The target is a nuclear transport factor 2 family protein from Pseudomonadaceae, possibly a single domain of the full protein. The site lies where a helix runs beside a strand and its neighboring loops, and it mixes hydrophobic side chains, exposed backbone and charged residues. The binder is a nanobody, numbered sequentially along its chain instead of by an antibody scheme. All structures and outcomes here come from computation, not from experiment.

Target sequence: MASDTDGDYNNGSTLLPEQHMDTLLQHQQINDLLIRYGCALDERDWTGLGQVFTEQARVDYGSLGIFEGRDAVVAVAREFIESCGATQHLIGNVRIETDADNPDSARTRCYVQATHASRQPDQSGLMTLWGEYRDQLVRQGDGWAITARSLVIQHIHGDIGVALKGAGH

Starting nanobody: EVQLVESGGGLVQAGGSLRLSCVASGITRLSKLLAWYRQPPGNERDWVATIVSGITSYADSVKGRFTVSRDNAKNTLYLQMNSLEPEDTATYYCWDVMRLIWGQGTLVTVSS

Backbone model:
């Protein structure tokens, strides 16, 4: 005989704390995933970067191109980042949308501010990108992975590897 | 100032083929992340194909007909265009993604 948990309560229910902890864990895992993306790039952790994405992930960098599949996504990031010196990808303003009818999926938005220095320390040059990632996430094992991403570039300042020009930079 | 120089455009009948080439002016080497774009008359530039580290990616409209390739010894980016259709009529540009520089463009006209 299945018990009726709603009918068994004789004082304040504790079901809300369990639901709150599940939601908090979910949000923490998603936030950690988005942060790990930035950290993997800055640390040149290509295996870790791949683990952020599903095998069939599609990343749309807008005017920079569309890359399909985990291997292509990692390859383009690797080539770009390895042409740079120090980089810093700051991920912030994370917004998470979930759907009770689709508990294995989520949508997120976040800002990225990504600064890229020249690879040669005696050469001036910085490139900073301000953008917004819009992501579709799916559950994968005990965590989450990105299955679709688009980047909306809001601004780019500077140019990697080019000496400063008199163009106001 | 460094410029990318496309060549190989022209007039071709539907069903035909062209191969476009792109080199940098002077002694500048092309980067490892390169793309082709096209601008049909009266329209915005559209992404066509990208190549990085042997990995290629194509817009749906050209998959199976176009092939992007690179010859590192000749410092040249190629776009082989087969089974051309009138809808492929456009000015084609190469784009050096890492250097953020565009070519001047080469016109491809596909007639019925």
């Amino acid at each position: 005989m299945a018990s009726d948990t709603d009918g068994d309560y004789n004082n304040g229910s504790t079901l809300l704390p369990e639901q709150h902890m599940d939601t908090l864990l979910q949000h923490q895992q998603i936030n950690d995933l988005l942060i790990r993306y930035g950290c993997a790039l800055d640390e040149r952790d290509w295996t870790g970067l791949g683990q952020v994405f599903t095998e069939q992930a599609r990343v749309d960098y807008g005017s920079l191109g569309i890359f399909e599949g985990r291997d292509a996504v990692v390859a383009v990031a690797r080539e770009f980042i390895e042409s740079c010196g120090a980089t810093q990808h700051l991920i912030g303003n994370v917004r998470i949308e979930t759907d009770a009818d689709n508990p294995d999926s989520a949508r997120t938005r976040c800002y990225v501010q990504a600064t890229h220095a020249s690879r040669q320390p005696d050469q001036s040059g910085l490139m900073t990108l301000w953008g917004e990632y819009r992501d579709q996430l799916v559950r994968q094992g005990d965590g989450w992975a990105i299955t679709a991403r688009s980047l909306v570039i809001q601004h780019i300042h500077g140019d990697i590897g080019v000496a400063l020009k008199g163009a106001g930079h | 100032e460094v410029q990318l120089v496309e060549s190989g455009g022209g007039l071709v009948q539907a069903g035909g083929s062209l191969r476009l080439s792109c080199v940098a002016s002077g002694i500048t080497r092309l980067s490892k992340l390169l793309a082709w774009y096209r601008q049909p008359p009266g329209n915005e530039r559209d992404w066509v194909a990208t190549i990085v580290s042997g990995i290629t990616s194509y817009a749906d409209s050209v998959k199976g007909r176009f092939t992007v390739s690179r010859d590192n010894a000749k410092n040249t980016l190629y776009l082989q265009m087969n089974s051309l259709e009138p809808e492929d009529t456009a000015t084609y540009y190469c784009w050096d993604v890492m250097r953020l520089i565009w070519g001047q463009g080469t016109l491809v006209t596909v007639s019925s």

At the outset, the binder's CDR1 and CDR2 loops meet the target's helix at A72, V76 and E79, while CDR3 reaches F80. CDR2 and the framework also lie along target residues S63 to E68. Each variant is built on the best design so far, the incumbent, and compared with it. Mutations are always in the binder.

Does S53→D, which replaces a CDR2 serine hydrogen-bonded to the target's E79, make binding tighter or looser? Looser, by prediction, so the starting design remains the incumbent. The variant cannot be placed reliably on the target. Aspartate probably brings a negative charge up against the glutamate, turning a hydrogen bond into repulsion.

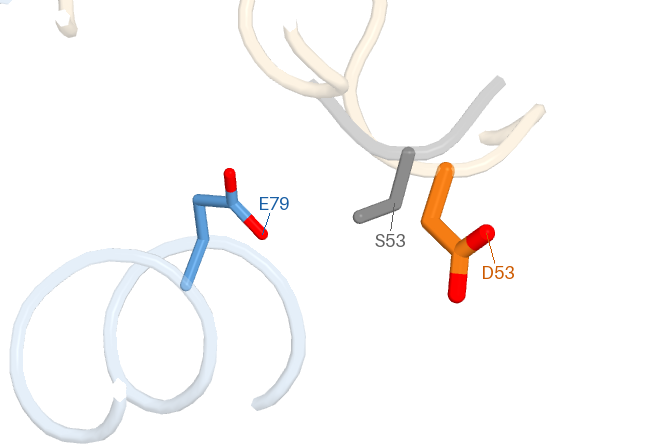
S53→D beside the target's E79, with the old side chain gray, the new one orange and target residues blue. Throughout, dashed lines are the polar contacts of just the one model drawn; the text counts only contacts that most of the models share.

Could K32→A/S53→R/I55→P cost the binder some grip, given that K32 in CDR1 leans on the target's E79, S53 hydrogen-bonds to it, and I55 in CDR2 rests on A72? Yes, the predicted grip loosens greatly, and the variant is dropped. No trustworthy binding arrangement emerges, and the loss cannot be assigned to any one of the three mutations.

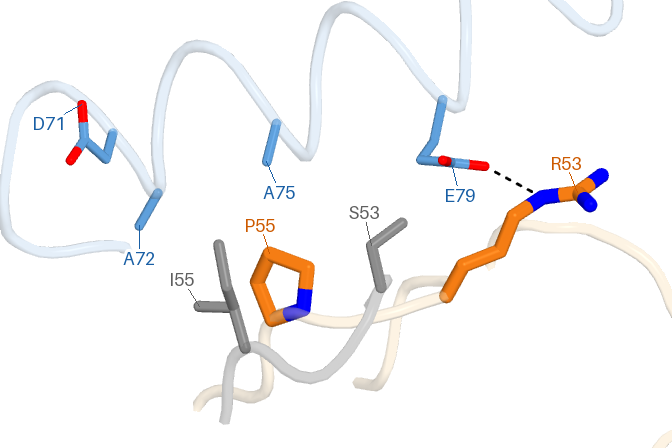
I55→P and S53→R with the target's D71, A72, A75 and E79.

Does I55→L, an isomer swap at the residue touching the target's A72, improve binding? No, modelled binding is worse, and the incumbent stays. Leucine lies against the target's D71 instead, and the binder shifts, bringing its framework D60 near the like-charged E68. Trading alanine for an acidic neighbor may suit leucine poorly, though the contacts do not settle the cause.

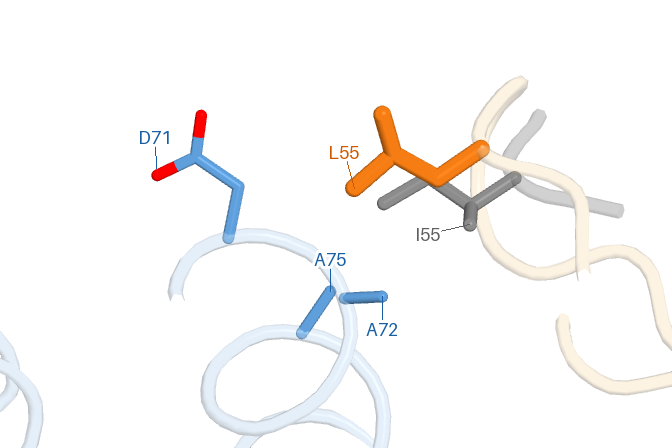
I55→L with the target's D71, A72 and A75.

Should we worry about S57→G, which removes a CDR2 side chain where serine hydrogen-bonds to the backbone of the target's I66? No, binding is predicted to improve greatly, and this variant becomes the incumbent. Glycine only grazes I66 and F67, and the binder settles into a new position, even though its D60 ends up near the target's E68. Having no side chain here probably lets the loop fit the strand in a way that is worth more than the hydrogen bond.

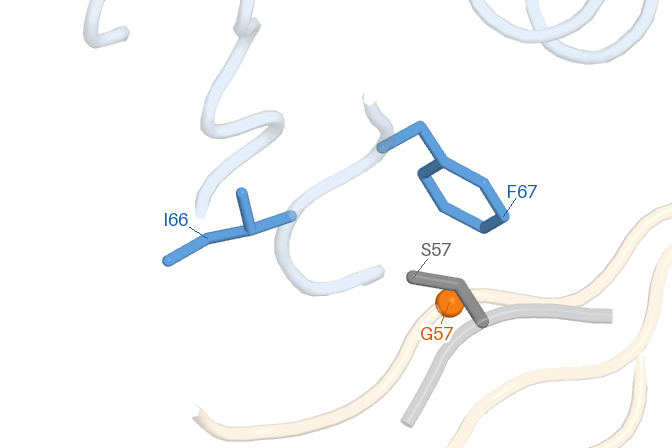
S57→G with the target's I66 and F67.

Is binding tighter or looser with L100→I, at a CDR3 leucine resting on the target's A163? Neither; predicted binding is about the same, and leucine stays. Isoleucine just brushes the target's D159, while the binder's M98 gains contact with F80. The small changes seem to balance out.

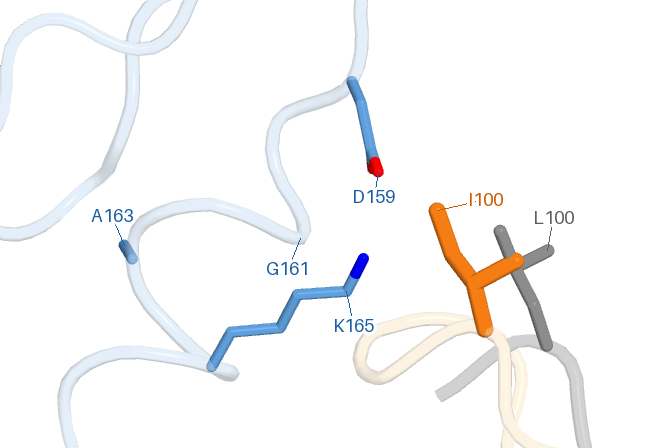
L100→I with the target's D159, G161, A163 and K165.

Might K32→V/S53→R/G57→A loosen the hold, when K32 now forms a salt bridge with the target's E79, S53 hydrogen-bonds to that residue, and G57 skims I66 and F67? Yes, the computed hold is much weaker, and the incumbent stands. Valine still touches E79 and arginine takes over the salt bridge. Alanine presses on the target's F67, which the binder's I55 no longer reaches. Crowding at position 57 is plausible, but this variant does not isolate it.

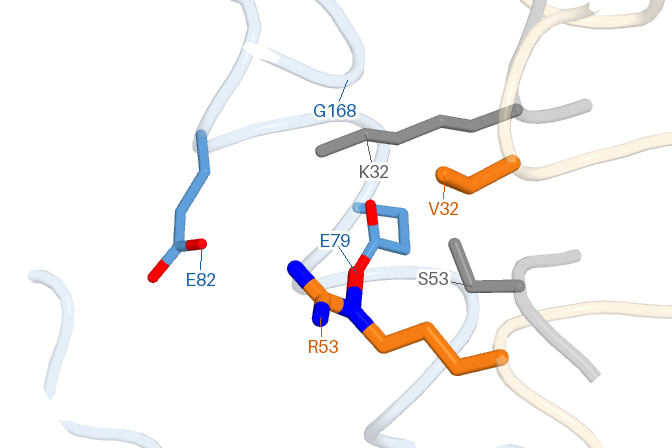
S53→R and K32→V with the target's E79, E82 and G168.

Does V52→N/I55→V/G57→L help, changing CDR2 where V52 meets the target's V76 and E79, I55 meets F67 and A72, and G57 lightly touches the strand? No, predicted binding falls sharply, and none of the mutations is kept. The modelling finds no dependable placement. A polar amide facing V76 or a bulky leucine facing the strand could each be responsible.

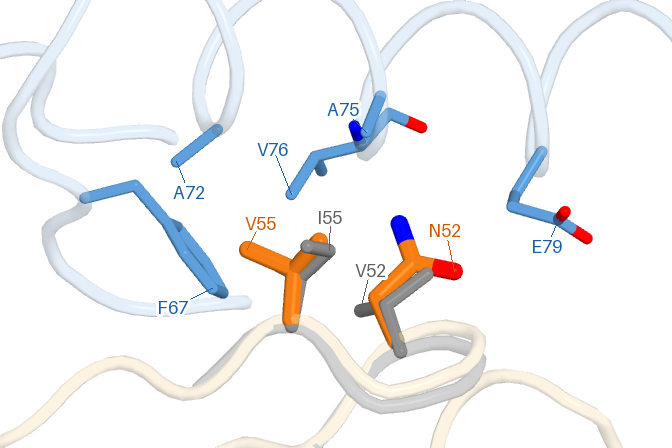
V52→N and I55→V, laid onto the earlier design's pose, with the target's F67, A72, A75, V76 and E79.

Is L33→I a risk, given that this CDR1 leucine now sits against the target's L64? No, it is expected to enhance binding, and it joins S57→G in the incumbent. Isoleucine contacts the target's F80, and the binder's M98 gains contacts with F80 and L164. The different branching likely helps the two loops form a hydrophobic cluster around the aromatic ring.

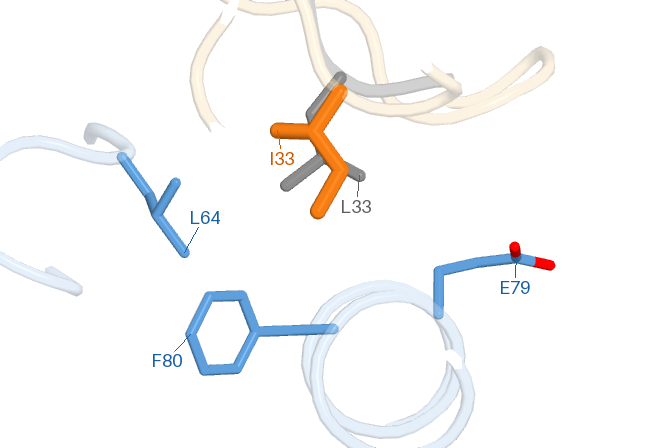
L33→I with the target's L64, E79 and F80.

Which way does binding move with V52→L, which enlarges the side chain lying on the target's V76 and E79? Toward a far looser predicted hold, so valine stays. Leucine touches the same residues, so the contacts alone do not explain the drop. The space against the helix may simply be too tight for an extra carbon.

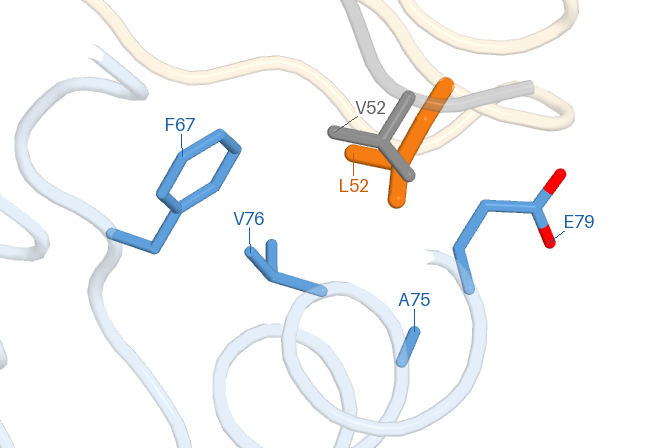
V52→L with the target's F67, A75, V76 and E79.

Could S53→R on its own weaken the grip, now that the serine makes only glancing contact with the target's E79? No, the modelled grip stays about as before, and the incumbent is unchanged. Arginine forms a salt bridge with E79, while the binder's I33 gains contact with E79 and its V52 with F67. An exposed ion pair may earn little once the costs of displacing water and restraining a long side chain are paid.

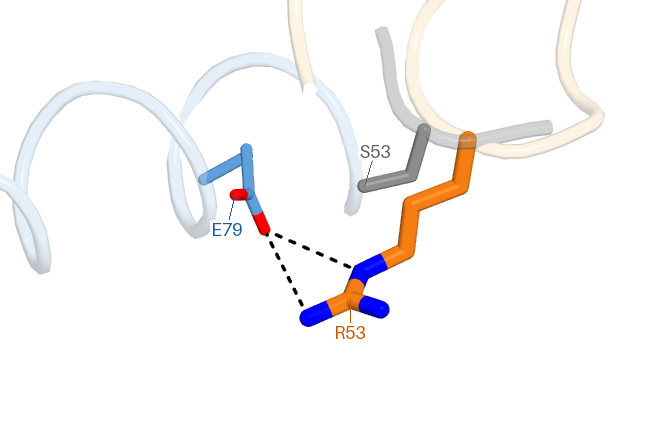
S53→R with the target's E79.

Does S53→K, at that same serine on the fringe of the target's E79, make binding better? No, it is predicted to stay about level, and serine is retained. Lysine lies along E79 and forms a salt bridge with it. Negative charge here appears harmful, but positive charge brings no clear reward, perhaps because the binder's K32 is already nearby.

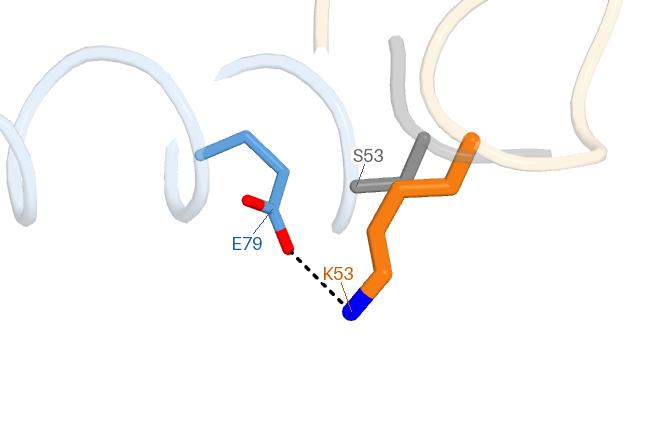
S53→K with the target's E79.

Is there cause for concern in V52→A/S53→K/G57→S, where V52 covers the target's V76 and E79, S53 grazes E79, and G57 skims I66 and F67? Yes, binding is predicted to worsen greatly, and the variant is set aside. Alanine hardly reaches V76, lysine pairs with E79, and serine restores the hydrogen bond to the I66 backbone while touching F67. The binder shifts, and its D60 loses a salt bridge with the target's R58. Since S53→K alone is neutral, suspicion falls on the smaller residue at 52, the returning serine at 57, or both.

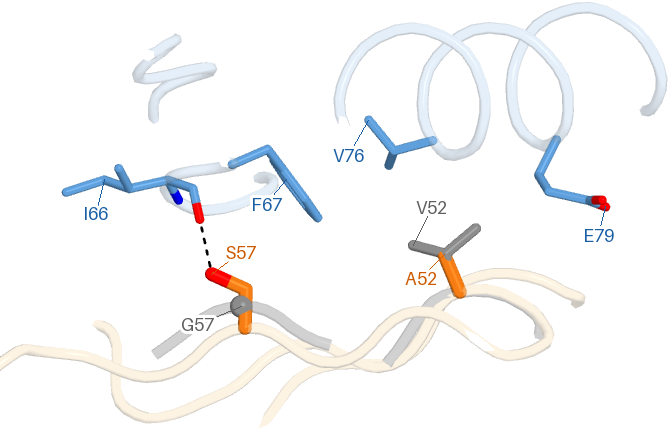
V52→A and G57→S with the target's I66, F67, V76 and E79.

Does the binder hold more or less tightly with I55→F, where isoleucine now spans the target's F67, A72 and A75? About equally, by prediction, so isoleucine stays. The ring covers D71, A72 and A75 but leaves F67. Elsewhere the binder's I33 picks up E79 and its M98 loses F80. This position seems to have room for bulk without profiting from it.

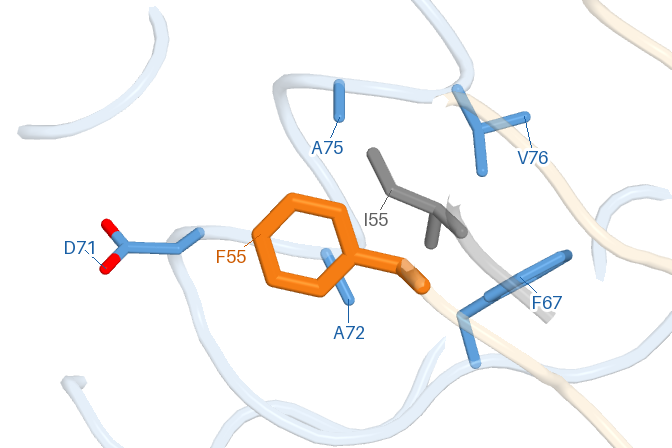
I55→F with the target's F67, D71, A72, A75 and V76.

Could V52→T/I55→P/T56→S cost some grip, with V52 on the target's V76 and E79, I55 on F67, A72 and A75, and T56 just touching F67? No, the predicted grip tightens, and all three mutations enter the incumbent. T52 keeps the V76 contact, P55 rests on D71 and A72, and S56 has no lasting partner. The binder's S53 gains a hydrogen bond from its backbone to the target's E79, and I33 also meets E79, while K32 gives up its salt bridge. Threonine preserves valine's shape and proline may steady the turn, but the credit belongs to the set.

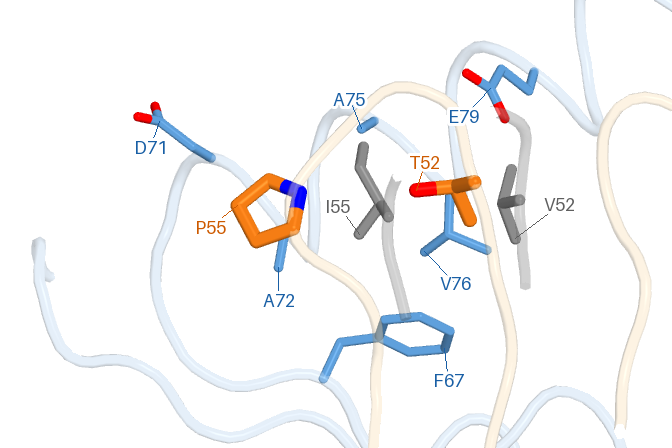
I55→P and V52→T with the target's F67, D71, A72, A75, V76 and E79.

Does T52→I, replacing the threonine that sits on the target's V76, strengthen binding? No, computed binding is much worse, and threonine stays. Isoleucine touches A75 as well as V76, but the bond from the S53 backbone to E79 disappears. The binder's P55 trades D71 for A75, and its L100 loses the target's I160. As with leucine, a larger side chain probably pushes the loop out of place.

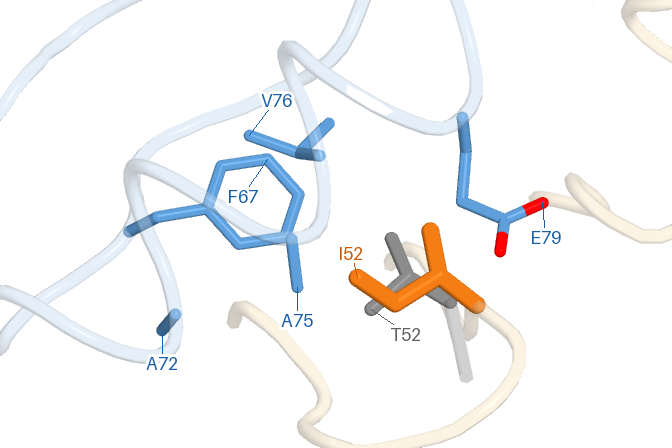
T52→I with the target's F67, A72, A75, V76 and E79.

Should T50→N give us pause, when this CDR2 threonine hydrogen-bonds to the backbone of the target's L64 and leans on F67? Yes, a large loss of binding is predicted, and the incumbent holds. The variant has no well-defined position on the target. Threonine offers a hydroxyl for the backbone and a methyl for the ring, a combination that asparagine's longer amide probably cannot reproduce.

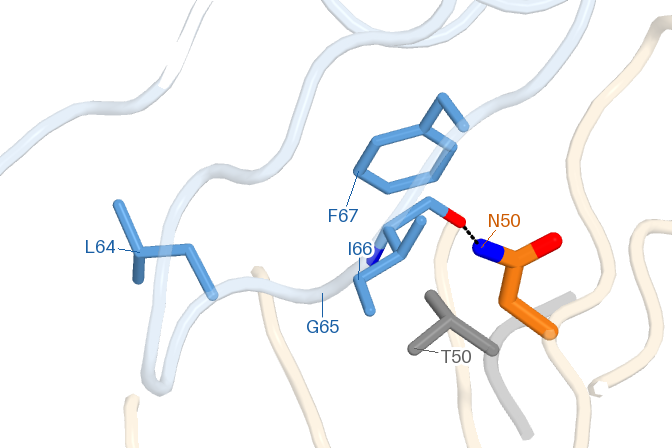
T50→N with the target's L64, G65, I66 and F67.

Is the hold tighter or looser after G57→Q, at the glycine that scarcely touches the target's I66 and F67? Far looser in the model, so glycine remains. Glutamine lies on F67 and hydrogen-bonds to the E68 backbone. The binder's Y37 gains contact with the target's S63, but W95 in CDR3 loses it, and P55 leaves D71. Every variant with a side chain here fares worse than its glycine counterpart, which suggests that a close fit outweighs added bonds.

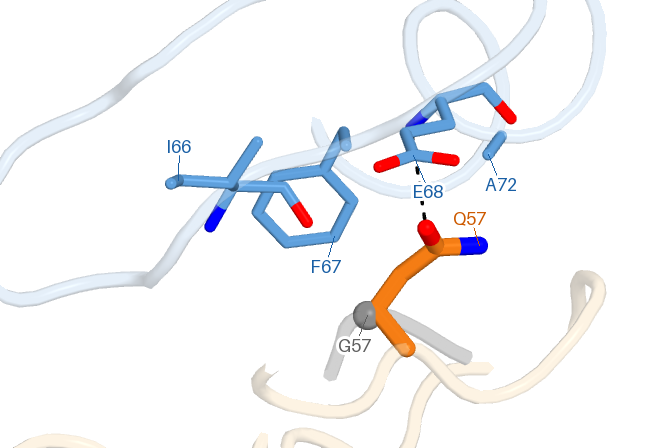
G57→Q with the target's I66, F67, E68 and A72.

Might I33→V, shortening the residue that touches the target's E79 and F80, cost some grip? Yes, the predicted grip loosens, and isoleucine is kept. Valine still meets E79 but no longer reaches F80. Leucine also lacks that contact, so reaching the ring is the likely source of isoleucine's advantage.

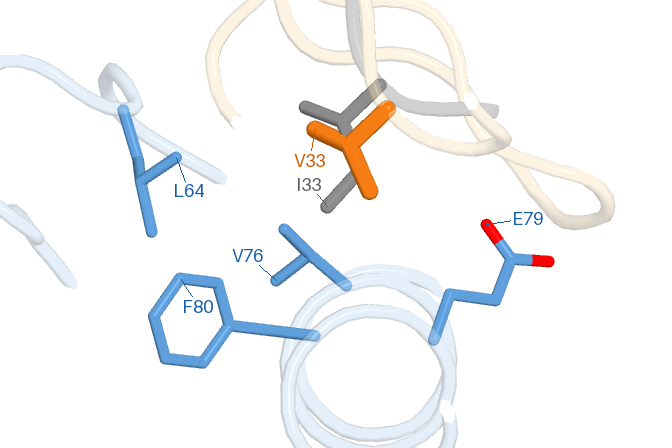
I33→V with the target's L64, V76, E79 and F80.

The best design overall carries L33→I/V52→T/I55→P/T56→S/S57→G. It is predicted to bind far better than the starting nanobody, and its interface is modelled with confidence.

Final nanobody: EVQLVESGGGLVQAGGSLRLSCVASGITRLSKILAWYRQPPGNERDWVATITSGPSGYADSVKGRFTVSRDNAKNTLYLQMNSLEPEDTATYYCWDVMRLIWGQGTLVTVSS

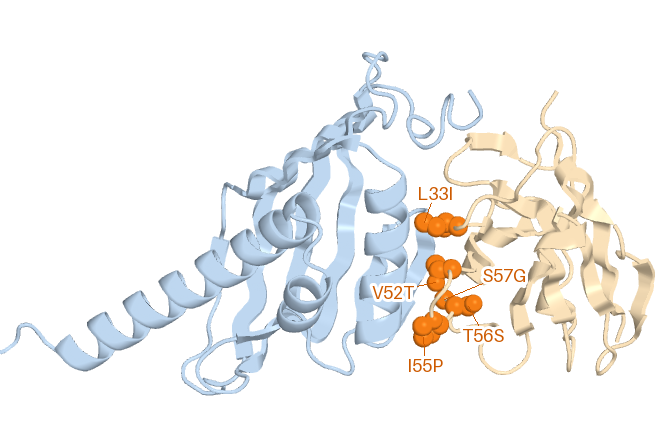
The whole final complex, with the target pale blue, the binder pale orange and the side chains that differ from the start as orange spheres.

So what does this target want from a binder? Along its strand, the predictions favor a close fit, with glycine at binder position 57 and threonine at 50, bonded to the L64 backbone and touching F67. On the helix, they favor a compact, branched threonine or valine at 52 against V76, and isoleucine at 33 to reach F80 alongside M98. Serine at 53 is enough to engage the target's E79. Position 55 accepts isoleucine or phenylalanine, and proline is favored in company with T52 and S56.

The rest of the modelled interface is never tested by mutation, apart from K32 and L100. The binder's Y37 and W95 meet the target's S63, W47 covers G65 and I66, V97 touches L64, and L100 touches I160. Its D60 and K63 pair with the target's R58 and E68 respectively, though each also sits near a like charge.

The predictions argue against a side chain at 57, leucine or isoleucine at 52, asparagine at 50, aspartate at 53, leucine at 55 and valine at 33. They give little reward for an extra salt bridge to E79, and they favor side chains sized to the available space over those that merely add contacts.